# Side-chain swaps in a nanobody against a CBS domain protein

Target, a CBS domain-containing protein from Gammaproteobacteria: MKTLTYVSTKSVNDLTWPTTYDNTNIYSSALSVLTDFQTAGPRVIESNTRADELVQLMKKEHVRMKIVVDTHNHFVGVISLEDLSEDVFIKQVAEGYKRSELMVADLMRPKETLLALSYTSLKNSDIESLLYSQRENTLQHLLVIDEGTKTIRGLISSNDIVRQLRLDVDVAFSSFEHTYHSAILGQKFQSRSLKVA

Starting nanobody: QVQLVESGGGVVQPGRSLRLSCAASGFTLDVYAMGWYRQAPGKQRELVAYIRAVSGITRYADSVKGRFTISRDNSKNTMYLQMNSLKPEDTAVYYCARLDLRRNEVLYWGQGTQVTVSS

Predicted starting complex, target first:
């Protein structure tokens, strides 16, 4: 058995980074902006988690969205920071609930109310076509389904698209609609300073 | 596939009891708010009772409070409505429902079971 030996880091200045991502543009494959759950598992939360505790966890983790699962680890919905806003809690309290009684299951978007893109459709598309299809979508996240296996295959975040395309859009306002306007229409008109938060 | 199947309806005399069952399949029952609705002939479908997801907090229409009890058995994935001291005005088709409380709407309905209270 060979022992491991140390080396000094004092003269090391650089980090290794992933290759090939610096040149993403609107003609790149739509798969380039997919968070593929086959390579990076979904971020999940159980439906029986207290909603007020989830707010704190998501803020601490800097996570804007979680996939909701039941106690059998089956997909049941999604929950975002917008679903956990103070206004939502105030409205529920006004309807007779204590804040501590609200669970993720009460505030989540149940799967029956969600739409997703097909993985096959995404595989055959580019970012331009993706953004055009979502030009009226005011959300920040979109699920992707593998129809062959009937599973949630992944997630597309409009913030990831903004980052990979190097768009000048405030992350807090980077809906698919805003991303389309910046990436596709902004290239033609140049001035979008009036849409700052 | 989500299915809700009601059973336990029938014809009973005033003052008697019935227990309705709603067998759920295709989902885990306590993940969602569940409810019982009823529709008398010529009237709109009305909420009778509901039970919240996870917490199990219950609410009742004023017309049935104290007489009806909603409950669930998660091991059988089944919801119940115990109906005591039945009155002729309780005559209706009773429906099991899975609710979206945030949107105040019903996502799935059962097919209904008839309850008739007559002397």

The site spans target helices, loops and a strand. The binder's CDR1 loop meets target Asp70, Val76 and Met108; CDR2 faces target Asn48, Tyr97, Met103 and Asp106; and CDR3 reaches target Asp83, Leu107, Pro110 and Glu112.

Residues belong to the binder unless assigned to the target, and numbering is sequential along each chain. All structures and effects on binding are computational judgments of a modelled interface, not measurements. Each mutant is built on and compared with the incumbent, the best design so far.

## 1. V31Y+R103T

Problem: What happens when CDR1's Val31 becomes tyrosine and CDR3's Arg103 becomes threonine?

Solution: Predicted affinity is lower, so the starting design stays. Val31 rested against target Val76, while Arg103 had no steady partner. Tyrosine may be too bulky there, but the mutant cannot be placed reliably enough to tell.

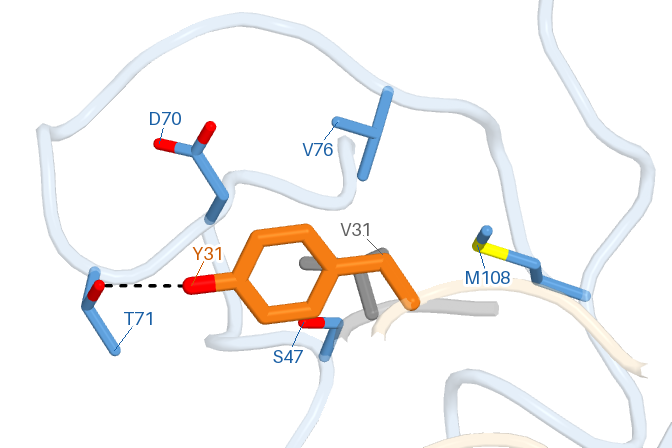
V31Y near target Val76 and Met108, with the old side chain gray, the new one orange and target residues blue. Each close-up shows one of several predicted models, with close polar atoms joined by dashes; the description keeps to bonds found in a majority of the models.

## 2. R52M+A53H

Problem: How does CDR2 fare with methionine for Arg52 and histidine for Ala53?

Solution: Computed binding goes down, and both swaps are dropped. Arg52 formed a salt bridge with target Asp106 and both hydrogen-bonded to and lay against target Tyr97; Ala53 only grazed the surface. The new pose is uncertain, but methionine cannot reproduce those polar bonds, which may explain the loss.

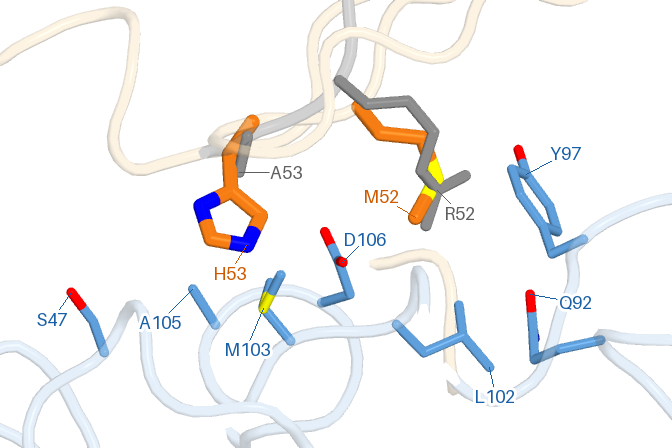
R52M+A53H beside target Tyr97, Ala105 and Asp106.

## 3. D100L+R103Y

Problem: What follows from trading CDR3's charged Asp100 and Arg103 for leucine and tyrosine?

Solution: Predicted affinity is about the same, and the incumbent stays. Leu100 packs against target Pro110, which aspartate only brushed, and Tyr103 skims target Arg109. Tyr50 gains packing with target Tyr97 while Thr28 loses its hydrogen bond to target Asp70, so the changes may cancel.

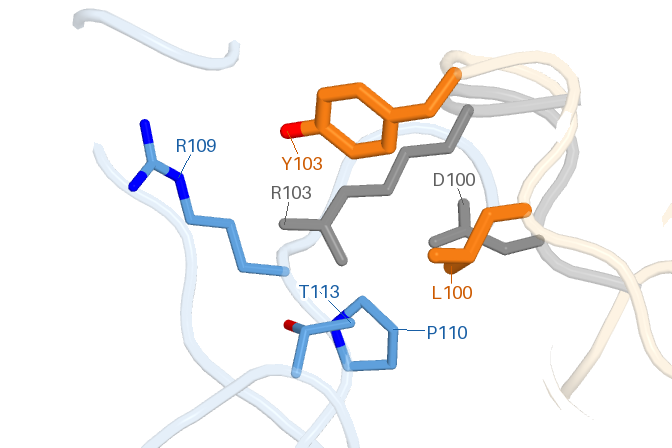
D100L+R103Y with target Arg109, Pro110 and Thr113.

## 4. A53P+N104D

Problem: What do proline for CDR2's Ala53 and aspartate for CDR3's Asn104 do?

Solution: They are predicted to stabilize the complex greatly, making this mutant the incumbent. Pro53 nestles against target Ala105 and Asp106, which alanine hardly reached, and its ring may stiffen the loop. Position 104 has no steady contact before or after. Proline thus seems the likelier cause, though it is not tested alone.

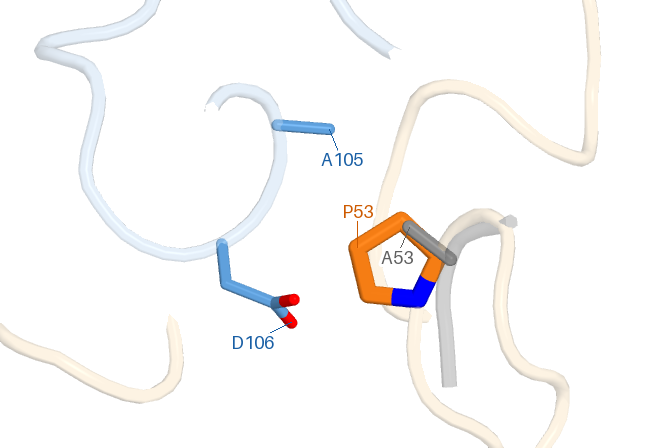
A53P beside target Ala105 and Asp106.

## 5. R52N+R59Y

Problem: How does replacing CDR2's Arg52 with asparagine and Arg59 with tyrosine turn out?

Solution: The mutant comes out far behind in the prediction and is discarded. Both arginines lay against target Tyr97, and Arg52 also bonded to target Gln92, Tyr97 and Asp106. No dependable pose emerges, but short, neutral asparagine probably cannot span that network.

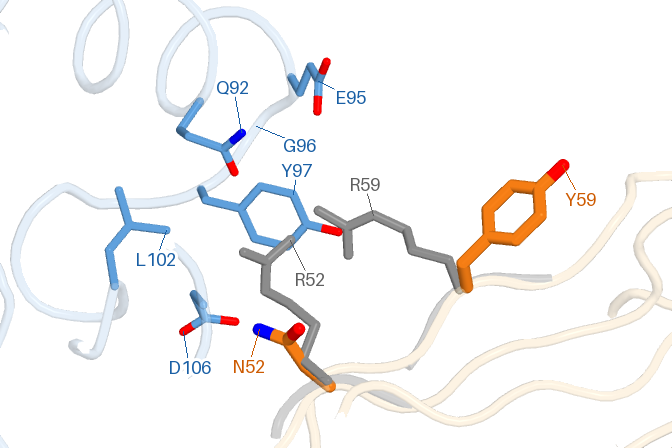
R52N+R59Y laid onto the earlier design's pose, near target Gln92, Tyr97 and Asp106.

## 6. S55E+R59I

Problem: What if CDR2 takes glutamate at Ser55 and isoleucine at Arg59?

Solution: The pair is computed to be strongly unfavorable, and the incumbent holds. Ser55 lightly touched target Glu101, so glutamate might be repelled there. Branched isoleucine may also miss Arg59's contact with target Tyr97. Without a trustworthy placement, both ideas remain inferences.

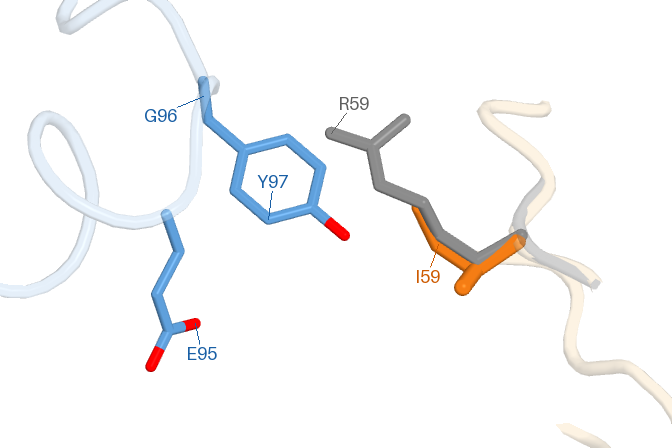
R59I superimposed on the earlier design's pose, near target Glu95, Gly96 and Tyr97.

## 7. P53N+R98K

Problem: Where do asparagine for CDR2's Pro53 and lysine for CDR3's Arg98 leave the design?

Solution: Predicted affinity is much lower, so neither is kept. Asn53 trades proline's packing for a hydrogen bond to target Asp106, and Lys98 preserves the salt bridge to target Glu112. Binder Leu107 gains contact with that glutamate, but Tyr108 loses its hydrogen bond to it, and Tyr32 and Ile57 stop packing against target Met108 and Glu101, respectively. The new bond apparently cannot offset these wider losses.

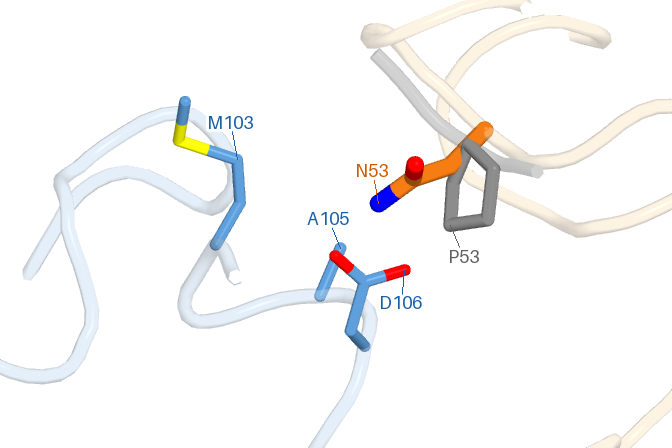
P53N with target Met103, Ala105 and Asp106.

## 8. Y32E+R102L

Problem: What results from glutamate at CDR1's Tyr32 and leucine at CDR3's Arg102?

Solution: Computed binding goes down sharply, leaving the incumbent in place. Glu32 only skims target Met108, a nonpolar side chain that presumably suited the tyrosine ring better. Leu102 still touches target Leu107 but loses arginine's hydrogen bond to that backbone, salt bridge to target Asp83 and packing with target Val88. Val31's packing and Tyr108's hydrogen bond also go, although Arg98 adds packing with target Glu112. Either swap could be responsible.

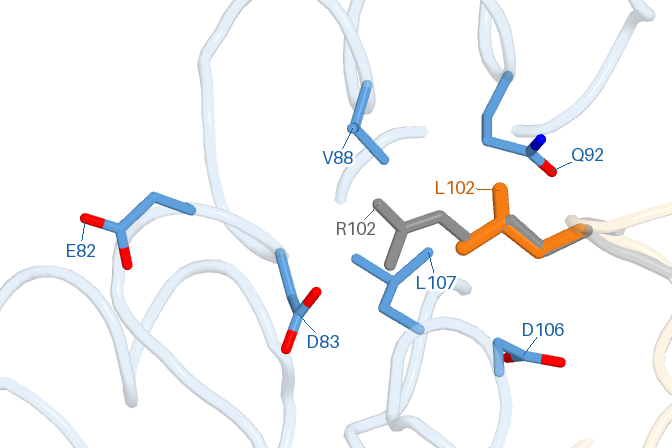
R102L among target Asp83, Val88 and Leu107.

## 9. Y32E+R52M

Problem: How does glutamate at Tyr32 combine with methionine at Arg52?

Solution: The combination is predicted to destabilize the complex severely and is set aside. Its binding geometry is unresolved, but it removes both the ring against target Met108 and the charge paired with target Asp106. Each swap has already trailed with another partner, suggesting that the original residues matter.

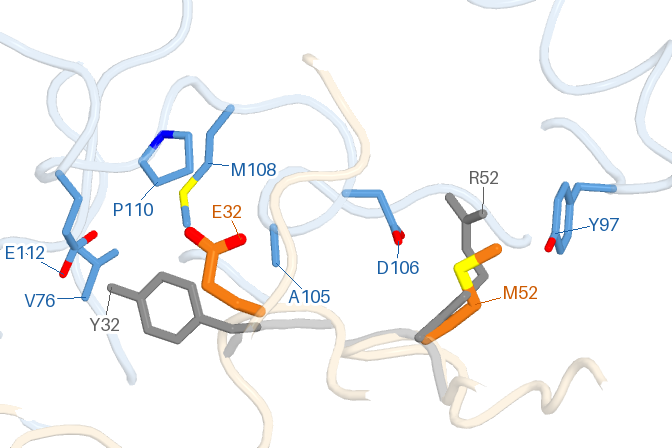
Y32E+R52M laid onto the earlier design's pose, near target Tyr97, Asp106 and Met108.

## 10. R103P+L107F

Problem: What happens in CDR3 when Arg103 becomes proline and Leu107 becomes phenylalanine?

Solution: Predicted affinity is far lower, and the incumbent remains. Binder Leu107 sat against target Pro110, which Arg103 just brushed. Proline could distort the loop, or phenylalanine could crowd that contact; the modelled arrangement is too uncertain to decide.

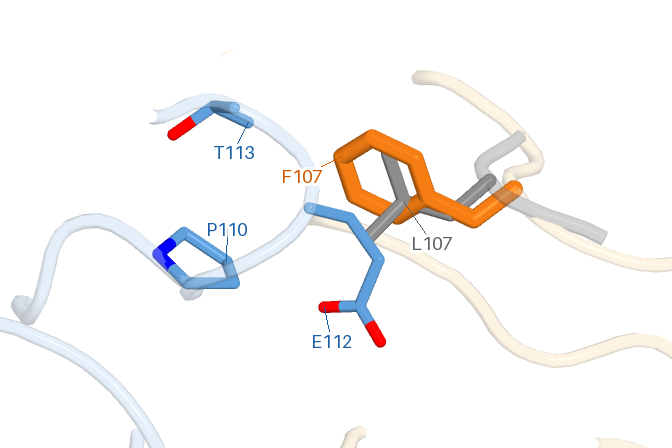
L107F near target Pro110, Glu112 and Thr113.

## 11. D30E+V54Y

Problem: What comes of lengthening CDR1's Asp30 to glutamate and changing CDR2's Val54 to tyrosine?

Solution: Computed binding goes up, and both swaps carry forward. Val54 touched target Asn48 and Met103, whereas Tyr54 covers target Ser47, Asn48 and Ala105 and hydrogen-bonds to the serine. This plausibly outweighs the packing that Val31 and Tyr32 lose. Position 30 has no steady partner in either form.

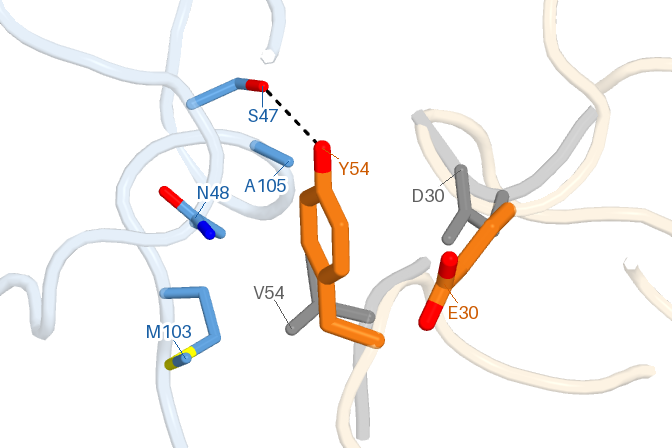
D30E+V54Y with target Ser47, Asn48, Met103 and Ala105.

## 12. S55T+R102A

Problem: How does the design fare with threonine for CDR2's Ser55 and alanine for CDR3's Arg102?

Solution: It comes out ahead in the prediction and becomes the incumbent. Thr55 packs against target Met103, whereas serine grazed target Glu101. Ala102 gives up arginine's polar bonds but still touches target Leu107. Arg103 now hydrogen-bonds to that residue's backbone, Asp104 pairs with target Lys91, and Tyr32 regains target Met108. A small residue at 102 may let its neighbors settle in, which was not seen in the leucine mutant.

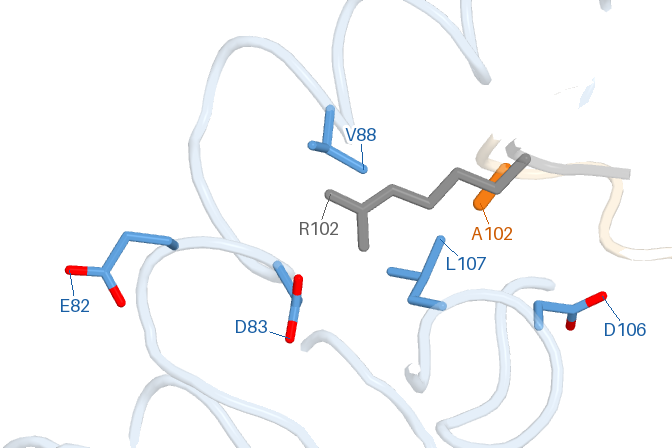
R102A among target Asp83, Val88 and Leu107.

## 13. P53Y+R98K

Problem: What does tyrosine at Pro53 do alongside lysine at Arg98?

Solution: This mutant is computed to be highly unfavorable and is dropped. It finds no convincing pose. Tyrosine may not fit where proline met target Ala105 and Asp106, and lysine may replace arginine imperfectly at target Glu112. Since R98K also accompanied P53N, the two positions' effects cannot be separated.

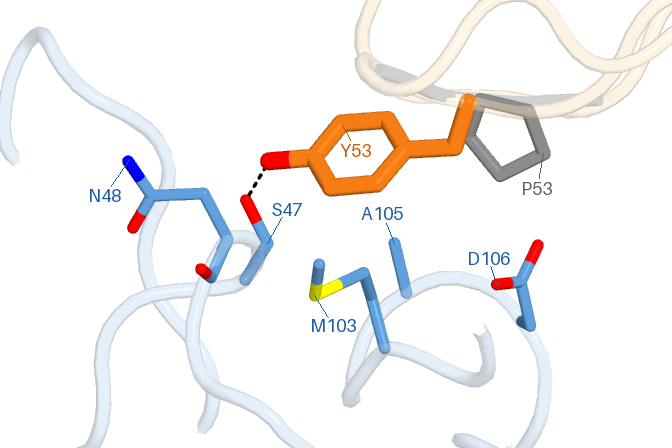
P53Y near target Met103, Ala105 and Asp106.

## 14. Y54D+Y108N

Problem: What if CDR2's Tyr54 becomes aspartate and CDR3's Tyr108 becomes asparagine?

Solution: The swaps are predicted to destabilize the complex greatly, so the incumbent stands. Tyr54 covered the patch around target Ser47, and Tyr108 leaned on target Glu112. The new contacts are unclear, but short polar side chains probably cannot replace those broad rings.

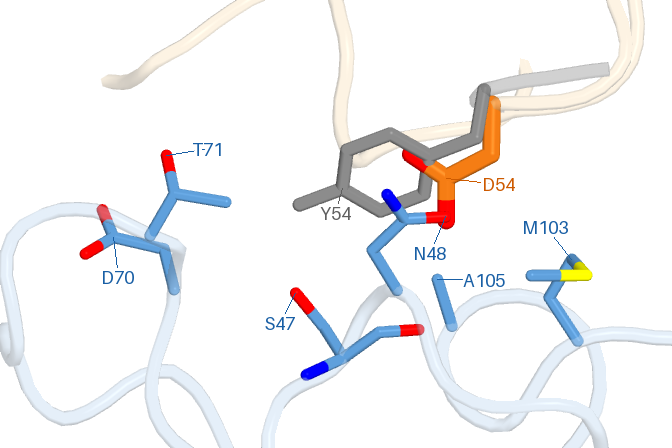
Y54D overlaid on the earlier design's pose, near target Ser47, Asn48 and Ala105.

## 15. T55S+D104N

Problem: What follows from returning Thr55 to serine and Asp104 to asparagine?

Solution: Computed binding is essentially unchanged, and the incumbent is kept. Ser55 loses the packing against target Met103 and merely brushes target Glu101, while Asn104 loses the salt bridge to target Lys91. Both lost contacts seem dispensable, hinting that Pro53 and Ala102 mattered more in the earlier gains.

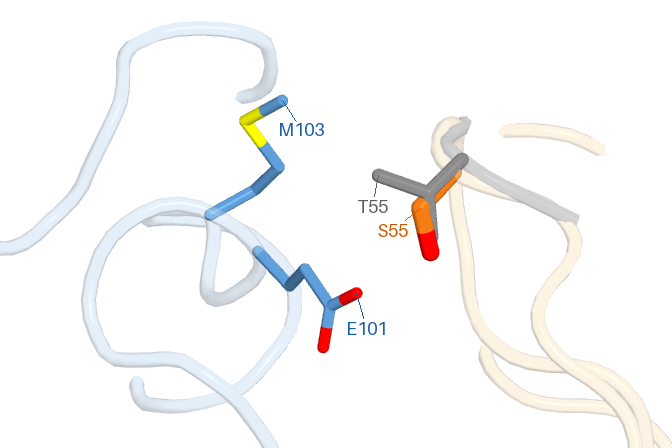
T55S beside target Glu101 and Met103.

## The final design and what the target wants

The best design is mutant 12, which carries D30E+A53P+V54Y+S55T+R102A+N104D and has far higher predicted affinity than the start.

Final sequence: QVQLVESGGGVVQPGRSLRLSCAASGFTLEVYAMGWYRQAPGKQRELVAYIRPYTGITRYADSVKGRFTISRDNSKNTMYLQMNSLKPEDTAVYYCARLDLARDEVLYWGQGTQVTVSS

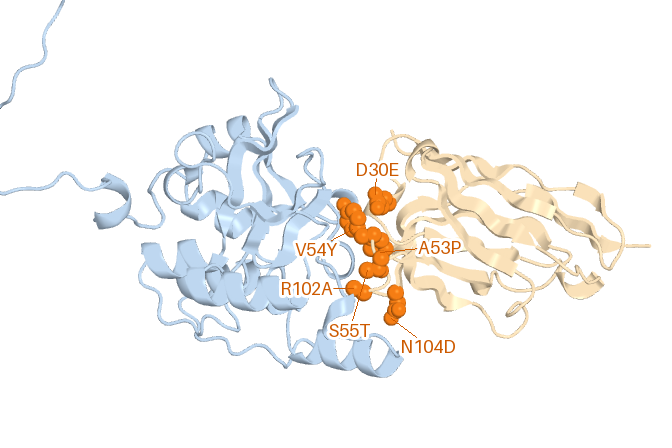
The final complex, with the target pale blue, the binder pale orange and side chains that differ from the start as orange spheres.

In CDR2, the predictions favor a long, positive Arg52 linking target Gln92, Tyr97 and Asp106, a compact Pro53 against target Ala105, and an aromatic Tyr54 reaching target Ser47. Tyr50, Ile57 and Arg59 gather around target Tyr97. In CDR1, they favor Val31 and Tyr32 against the nonpolar target Val76 and Met108.

In CDR3, they favor Arg98 and Tyr108 at target Glu112, binder Leu107 on target Pro110, and a small Ala102. Next to that alanine, Arg103 bonds to target Asp83 and the backbone of target Leu107 and Met108, despite the like charge of nearby target Arg109.

Because swaps came in pairs, individual cautions are tentative. The predictions disfavor mutants that remove the arginines at 52, 59 or 98, put acids at 32, 54 or 55, place bulky rings at 31, 53 or 107, or introduce proline at 103.